Changing a nanobody against a DUF6504 protein

The target is a DUF6504 domain-containing protein from a Bacillota bacterium, and the sequence used may be just one domain of it.

Target sequence: MSKRYQEPIELKLSGNRKPEAFVWRGRNYKIKDVIRHWTVNGDWWQKESRRLHAIVTAKRWSEYGQYEIVYEAKRRQWYLYRVYD

Starting nanobody sequence: QVQLVESGGGLVQAGDSLRLSCAASGRSFNGNYMGWFRQALGKEREFVAVINLNSGRTYYTDSVKGRFTISRDNAKNTVYLQMNSLKPEDTAVYYCARDIFVLGSYESGDYVVFYWGQGTQVTVSS

The predicted pose of the binder on its target:
Amino acid sequence: MSKRYQEPIELKLSGNRKPEAFVWRGRNYKIKDVIRHWTVNGDWWQKESRRLHAIVTAKRWSEYGQYEIVYEAKRRQWYLYRVYD
Amino acid sequence: QVQLVESGGGLVQAGDSLRLSCAASGRSFNGNYMGWFRQALGKEREFVAVINLNSGRTYYTDSVKGRFTISRDNAKNTVYLQMNSLKPEDTAVYYCARDIFVLGSYESGDYVVFYWGQGTQVTVSS
């Protein structure tokens, strides 16, 4: 089961430019693993709309969850798209 | 999972050449960019060169343009960095990177890297 969102987040990168944490609704979620990542480049006959998707496991206190985070190149912004349970 | 194994580092004299190799194992679902970064002692890791594995398009940091050439062998899941006319300033640990996603520009440091190798030392003496 998953809940769908499209809410801005702040993605924190490590010194080595790996996803390290994200801030969602003022709360910090520490990324433990990147399960999967992929890009969507948009169709060539439309405006380019590049997105980087990642499904991560992340922790806040004793909470441990799975989240889909997405960078939208057009907006230069990271979003939370989905929370899995 | 992707694993990256670098090789080809060593100690050389200024003006010499070296060729680095990075063999990738495992399957990536997306990332079309693979490349090289370096880290000198006491400094931050910096971009050197990347190649788009599908198109063959390359990008280099200014200080290596004309001296370094990145290339690929997709059948072997390997990229190479041919380093010519080496200078003492090129001394660093060179890291292979895979699944590099540019958010803004390489020069501004605005990118994400999903996989790193362990690094190979290149030392250029004068």
């Amino acid at each position: 089961m998953s809940k769908r969102y499209q809410e801005p987040i702040e993605l924190k990168l490590s010194g080595n430019r790996k996803p390290e944490a994200f801030v969602w609704r003022g709360r910090n979620y520490k990324i433990k693993d990147v399960i999967r990542h992929w890009t969507v480049n948009g169709d060539w006959w439309q405006k380019e709309s590049r997105r980087l998707h990642a499904i991560v496991t992340a922790k806040r206190w004793s909470e441990y969850g799975q989240y889909e985070i997405v960078y939208e190149a057009k907006r230069r912004q990271w979003y939370l798209y989905r929370v899995y349970d | 999972q992707v694993q990256l194994v670098e090789s080809g580092g060593g100690l050389v004299q200024a003006g010499d050449s070296l060729r680095l190799s990075c063999a990738a194992s495992g399957r990536s679902f997306n990332g079309n960019y693979m490349g090289w970064f370096r880290q000198a002692l006491g400094k931050e890791r910096e971009f050197v060169a990347v190649i788009n594995l599908n198109s063959g398009r390359t990008y280099y940091t200014d200080s290596v343009k004309g001296r370094f050439t990145i290339s690929r062998d997709n059948a072997k899941n390997t990229v190479y960095l041919q380093m010519n006319s080496l200078k003492p300033e090129d001394t660093a640990v060179y890291y292979c990177a895979r699944d590099i996603f540019v958010l803004g520009s390489y020069e501004s440091g605005d990118y994400v890297v999903f996989y790193w190798g362990q690094g190979t030392q290149v030392t250029v003496s004068s």

The target's site combines strand residues, including Val34, His37, Thr39, Leu52 and Tyr71, with loop residues such as Arg17, Pro19 and Arg50. Numbering runs sequentially along each chain and follows no antibody scheme. All structures and outcomes here come from computer prediction, with nothing measured at the bench. Each trial changes one binder residue in the reference, meaning the best design so far.

1. What happens when Asn30 goes to Ser in CDR1, where Asn hydrogen-bonds to the target's His37 backbone and rests against His37 and Trp38? Predicted affinity hardly moves, and Asn stays. Ser keeps the backbone bond, adds another to His37 and loses Trp38, so gain and loss may cancel.

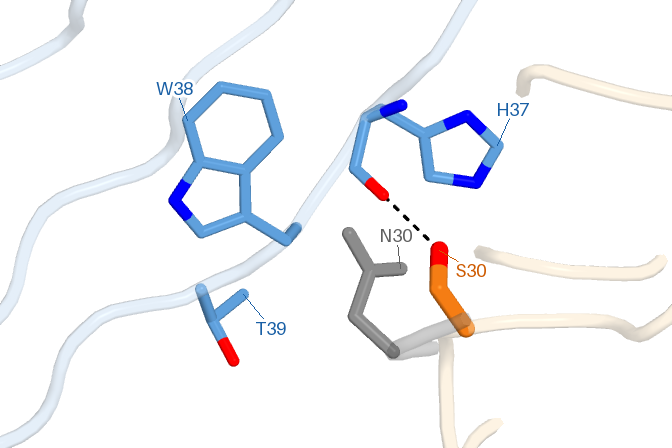
Asn30 to Ser is shown with target His37, Trp38 and Thr39, with the old side chain gray, the new one orange and the target blue. Each close-up shows one of several predicted models, with close polar atoms joined by dashes; the text goes by what most predictions agree on, which may be fewer bonds.

2. Phe114 in CDR3 sits among the target's Pro19, Val34, His37 and Leu52, so what does Phe114 to Asp do? Predicted affinity decreases sharply, and Phe is retained. The variant cannot be placed reliably, plausibly because burying a charge in this largely nonpolar pocket is costly.

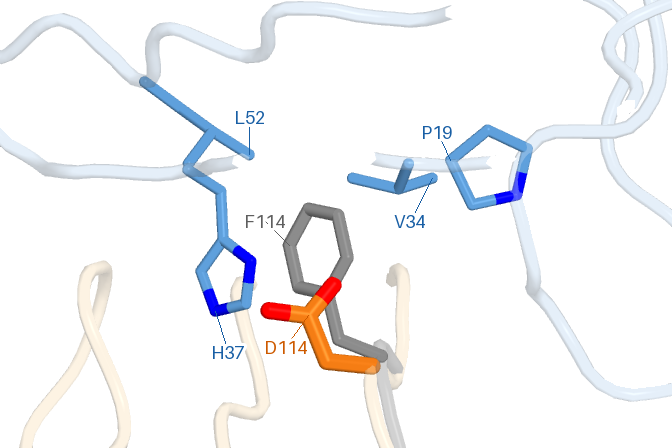
Phe114 to Asp is overlaid on the earlier pose, beside target Pro19, Val34, His37 and Leu52.

3. How does Phe101 to Tyr fare, at a CDR3 position touching the target's Thr39 and Leu52? It comes out level in the prediction and is not adopted. Tyr keeps that packing and hydrogen-bonds to target His37, while binder Asp110 forms salt bridges with target Arg17 and Arg76. Perhaps offsetting this, binder Asn30 loses its hydrogen bond and Phe114 leaves target Leu52.

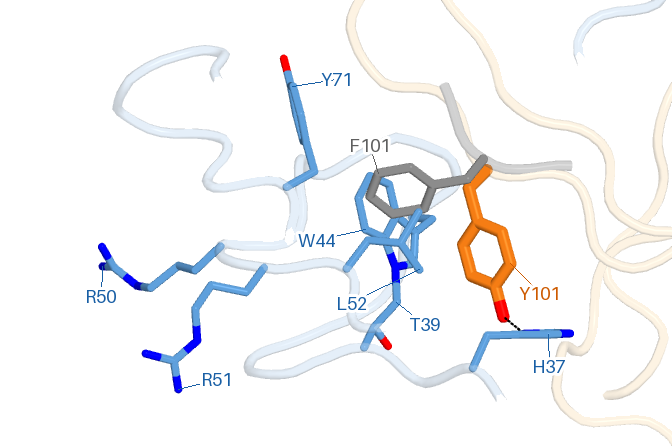
Phe101 to Tyr appears among target residues including His37, Thr39 and Leu52.

4. Does Phe114 to Tyr suit the pocket formed by the target's Pro19, Val34, His37 and Leu52? The variant underperforms in silico and is set aside. Tyr loses Leu52 while keeping the other contacts, suggesting that the pocket accommodates the added hydroxyl poorly.

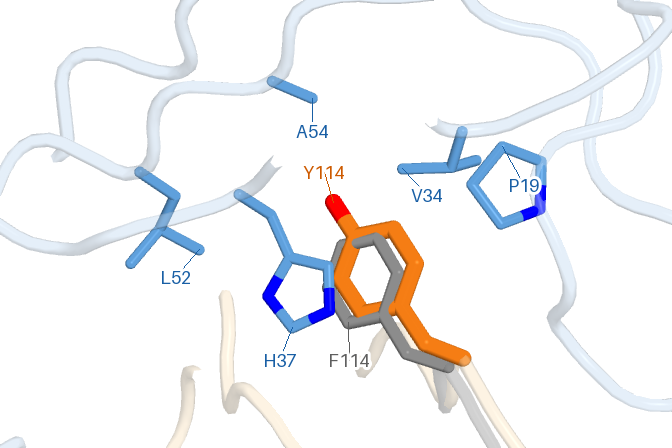
Phe114 to Tyr is drawn with target Pro19, Val34, His37, Leu52 and Ala54.

5. What of Phe114 to Asn, which puts a neutral amide in place of the ring in that same pocket? It comes out far behind in the prediction, with no trustworthy binding arrangement, and Phe remains. Charge alone therefore seems not to explain the Asp result, as all three replacements point to a need for nonpolar bulk.

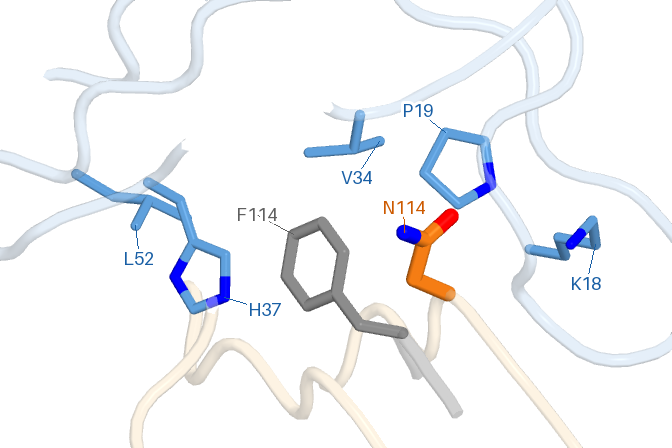
Phe114 to Asn is shown near target Lys18, Pro19, Val34, His37 and Leu52.

6. Val102 in CDR3 only grazes the target's Arg50, so what follows from Val102 to Thr? Predicted affinity increases, and this design becomes the reference. Thr makes no lasting contact with the target, so contacts do not explain the gain. A polar group of similar shape may simply suit this spot in the loop.

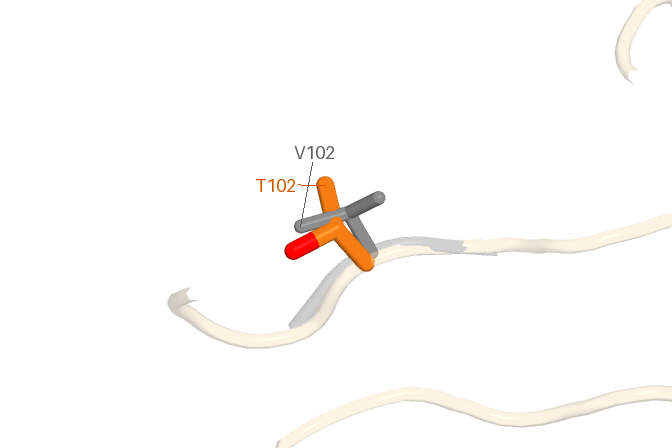
Val102 to Thr is shown with no target residue near enough to draw.

7. What does Val113 to Gln do in CDR3, where the backbone hydrogen-bonds to that of the target's Arg17? The change brings a large decrease in predicted affinity and is discarded. No dependable pose emerges. Val favors an extended backbone, so its side chain may help hold the geometry that this bond needs.

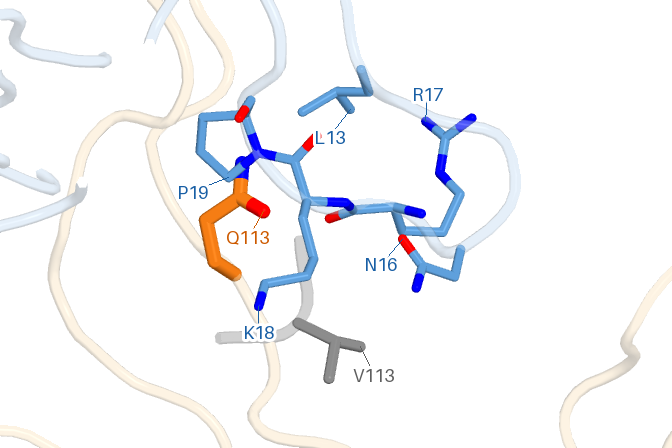
Val113 to Gln is overlaid on the earlier pose, near target Leu13, Asn16, Arg17, Lys18 and Pro19.

8. With Thr102 in place, how does Asn30 to Ser fare, given that Asn touches the target's His37 and bonds to its backbone? The prediction is again about even, and the reference stands. Ser preserves both interactions, so either small polar residue appears adequate.

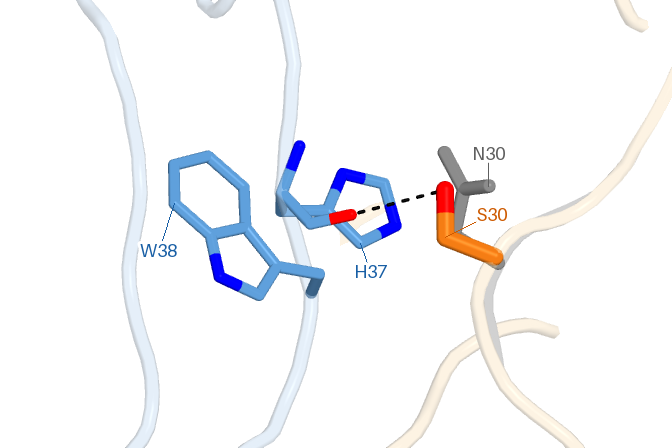
Asn30 to Ser appears beside target His37 and Trp38.

9. Gly104 in CDR3 just brushes the target's Arg76, so what comes of Gly104 to Leu? Predicted affinity is essentially unchanged, and Gly stays. Leu also only skims Arg76, although binder Val112 gains contact with target Leu52. The added bulk seems to find little to settle against.

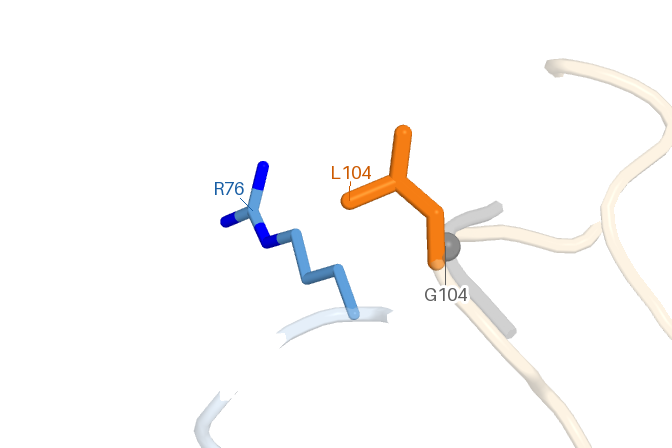
Gly104 to Leu is drawn with target Arg76.

10. How about Leu103 to Arg in CDR3, where Leu lies against the target's Tyr71 and its backbone bonds to Tyr71 and Arg76? This variant underperforms badly in silico and is dropped. Arg still touches Tyr71 and keeps the backbone bond to Arg76, but loses the one to Tyr71. Its positive charge sits close to target Arg17, making repulsion a likely cause.

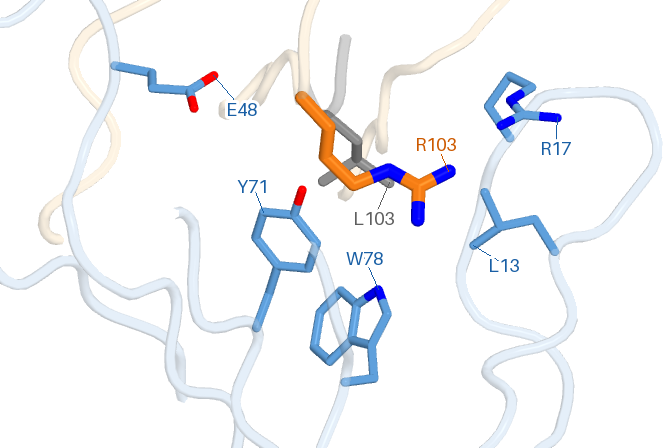
Leu103 to Arg is shown with target Leu13, Arg17, Glu48, Tyr71 and Trp78.

11. What is the effect of Asn30 to Leu, replacing the amide that bonds to the target's His37 backbone? Predicted affinity decreases, so Asn is kept. Leu contacts target Arg36 and His37 without that bond, and binder Tyr115 and Trp116 lose packing against target His37 and Lys18, respectively. A new salt bridge from binder Asp110 to target Arg76 apparently cannot compensate. Since Ser kept the bond and was tolerated, its loss probably matters.

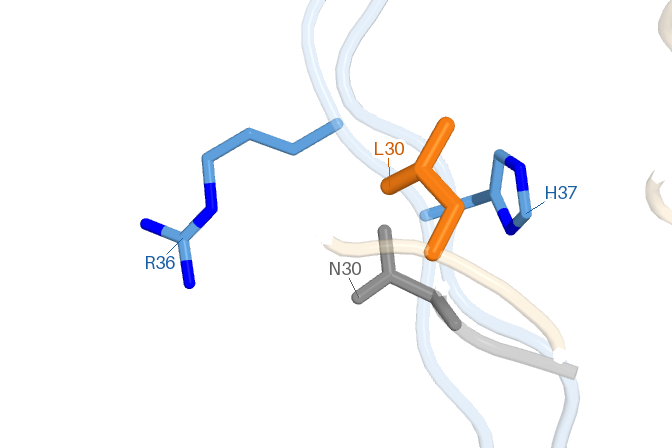
Asn30 to Leu appears next to target Arg36 and His37.

12. Tyr111 in CDR3 leans on the target's Arg17 and bonds to it through the binder's backbone, so what does Tyr111 to Arg bring? The two designs perform about equally in silico, and Tyr stays. Arg makes only glancing contact with target Leu13 and Arg17, and binder Gly109 loses its bond to Arg17. A new salt bridge between binder Asp110 and Arg17 may make up the difference.

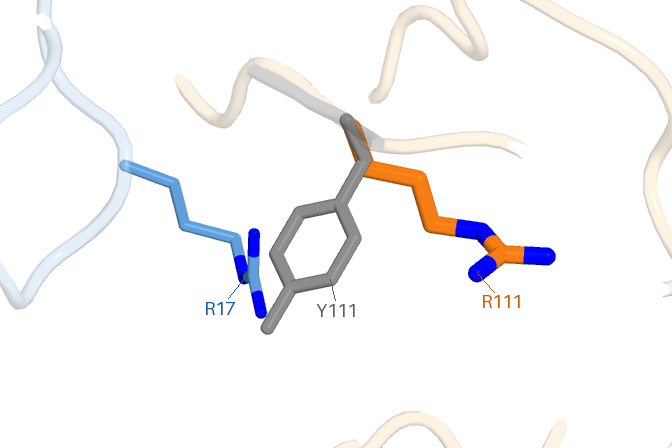
Tyr111 to Arg is drawn with target Arg17.

13. Gly31 in CDR1 has no consistent contact with the target, so how does Gly31 to Leu fare? It comes out ahead in the prediction and joins Thr102 in the reference. Leu nestles against target His37, Trp38, Thr39 and Leu52, probably filling space that Gly left empty. CDR3 also engages further: Phe101 reaches target Arg50 and Arg51, and the Thr102 backbone bonds to Arg50.

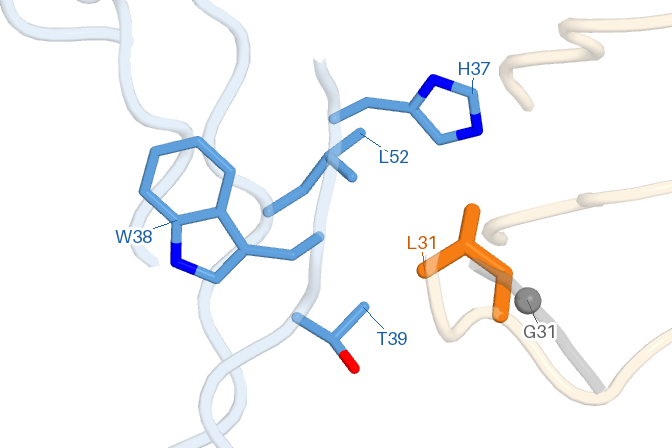
Gly31 to Leu is shown with target His37, Trp38, Thr39 and Leu52.

14. What happens with Val113 to Trp, at the backbone pairing with the target's Arg17? Predicted affinity decreases steeply, no credible placement is found, and Val remains. Both polar Gln and bulky Trp fare poorly, which suggests a need for a compact, branched side chain, though there are no contacts to confirm it.

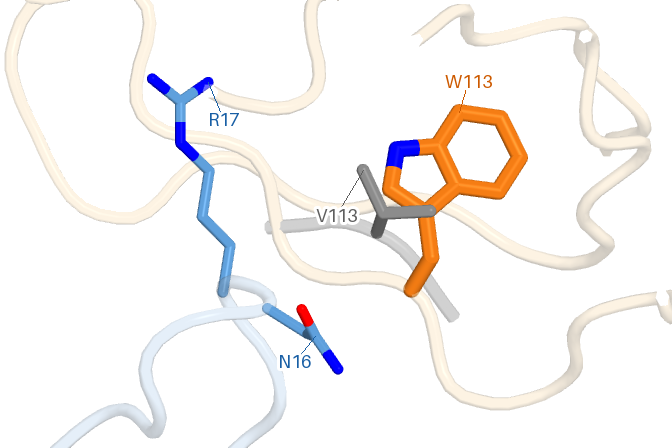
Val113 to Trp appears near target Asn16 and Arg17.

15. Now that Phe101 touches the target's Thr39, Arg50, Arg51, Leu52 and Tyr71, what does Phe101 to Gln do? It comes out behind in the prediction and is not kept. Gln retains only Leu52, and binder Thr102 loses its bond to Arg50, though binder Leu103 picks up target Trp78. A slim polar chain probably cannot cover the surface that a ring does.

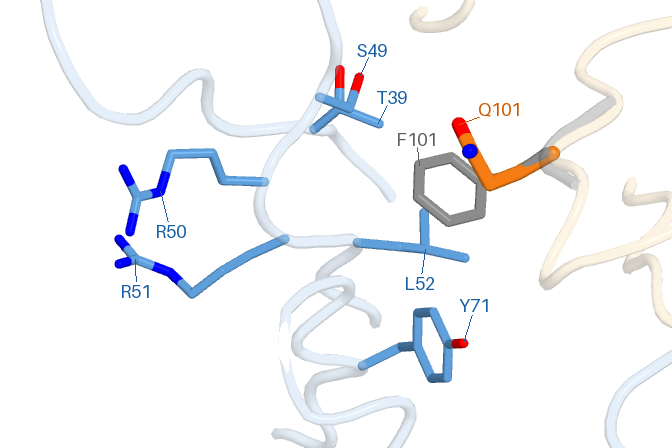
Phe101 to Gln is drawn with target residues including Thr39, Arg50, Arg51, Leu52 and Tyr71.

16. What follows from Phe29 to Tyr, at a CDR1 position with no persistent target contact? Predicted affinity holds about steady, and the reference is unchanged. Tyr makes no stable contact either, so its hydroxyl presumably has little bearing on the interface.

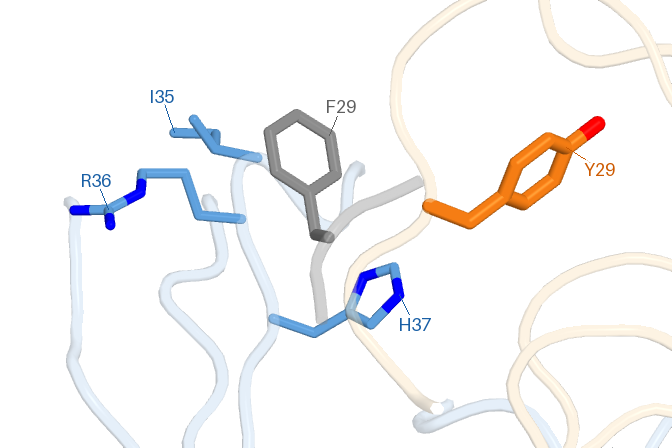
Phe29 to Tyr is shown near target Ile35, Arg36 and His37.

17. How does Phe101 to Leu fare, with an aliphatic group replacing the ring that spans the target's Thr39, Arg50, Arg51, Leu52 and Tyr71? It underperforms by a wide margin in silico, and Phe stays. Leu touches only Leu52. Binder Leu31 loses target Trp38, which Asn30 gains, and binder Val112 loses Leu52. With Tyr tolerated earlier, a broad ring seems to matter more than hydrophobicity alone, though the contacts do not clearly explain why Leu trails Gln.

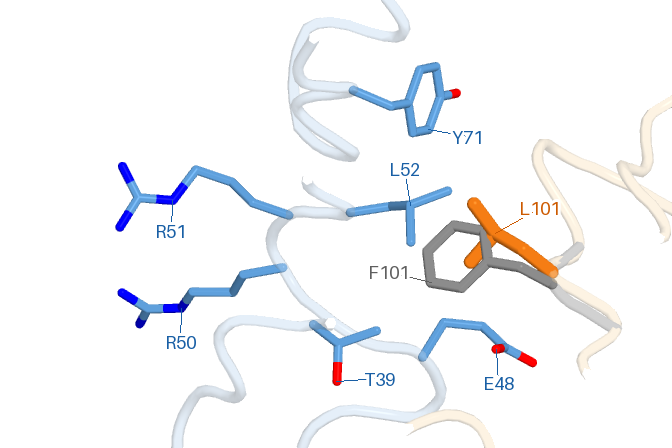
Phe101 to Leu appears with target residues including Thr39, Arg50, Arg51, Leu52 and Tyr71.

The best design overall carries Val102 to Thr and Gly31 to Leu. It comes out far ahead of the start in the prediction, with a confidently modelled interface.

Final sequence: QVQLVESGGGLVQAGDSLRLSCAASGRSFNLNYMGWFRQALGKEREFVAVINLNSGRTYYTDSVKGRFTISRDNAKNTVYLQMNSLKPEDTAVYYCARDIFTLGSYESGDYVVFYWGQGTQVTVSS

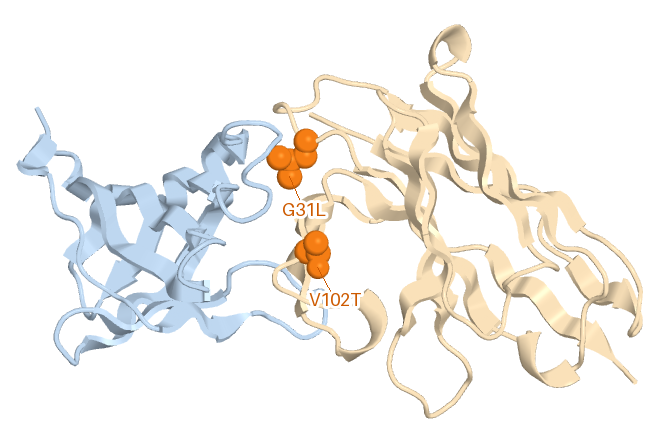
The whole final complex is shown with the target pale blue, the binder pale orange and the side chains that differ from the start as orange spheres.

What, then, does this target want from a binder? The predictions favor well-fitted nonpolar packing around its His37 and Leu52. On the binder, that means Phe at 114, an aromatic ring at 101 and Leu rather than Gly at 31. They also favor Val at 113, where the backbone pairs with target Arg17, Leu at 103 against target Tyr71, and Thr over Val at 102. Binder Asp99, Val112, Tyr115 and Trp116 contact the target too, but no trial tests them.

The predictions disfavor polar or charged groups at binder position 114, even the hydroxyl of Tyr, along with loss of the ring at 101, Gln or Trp at 113, and Arg at 103 near the target's Arg17. Before Leu31 is added, position 30 does better with a small hydrogen-bonding side chain than with Leu. Positions 29, 104 and 111 each tolerate the change tried, with no predicted gain.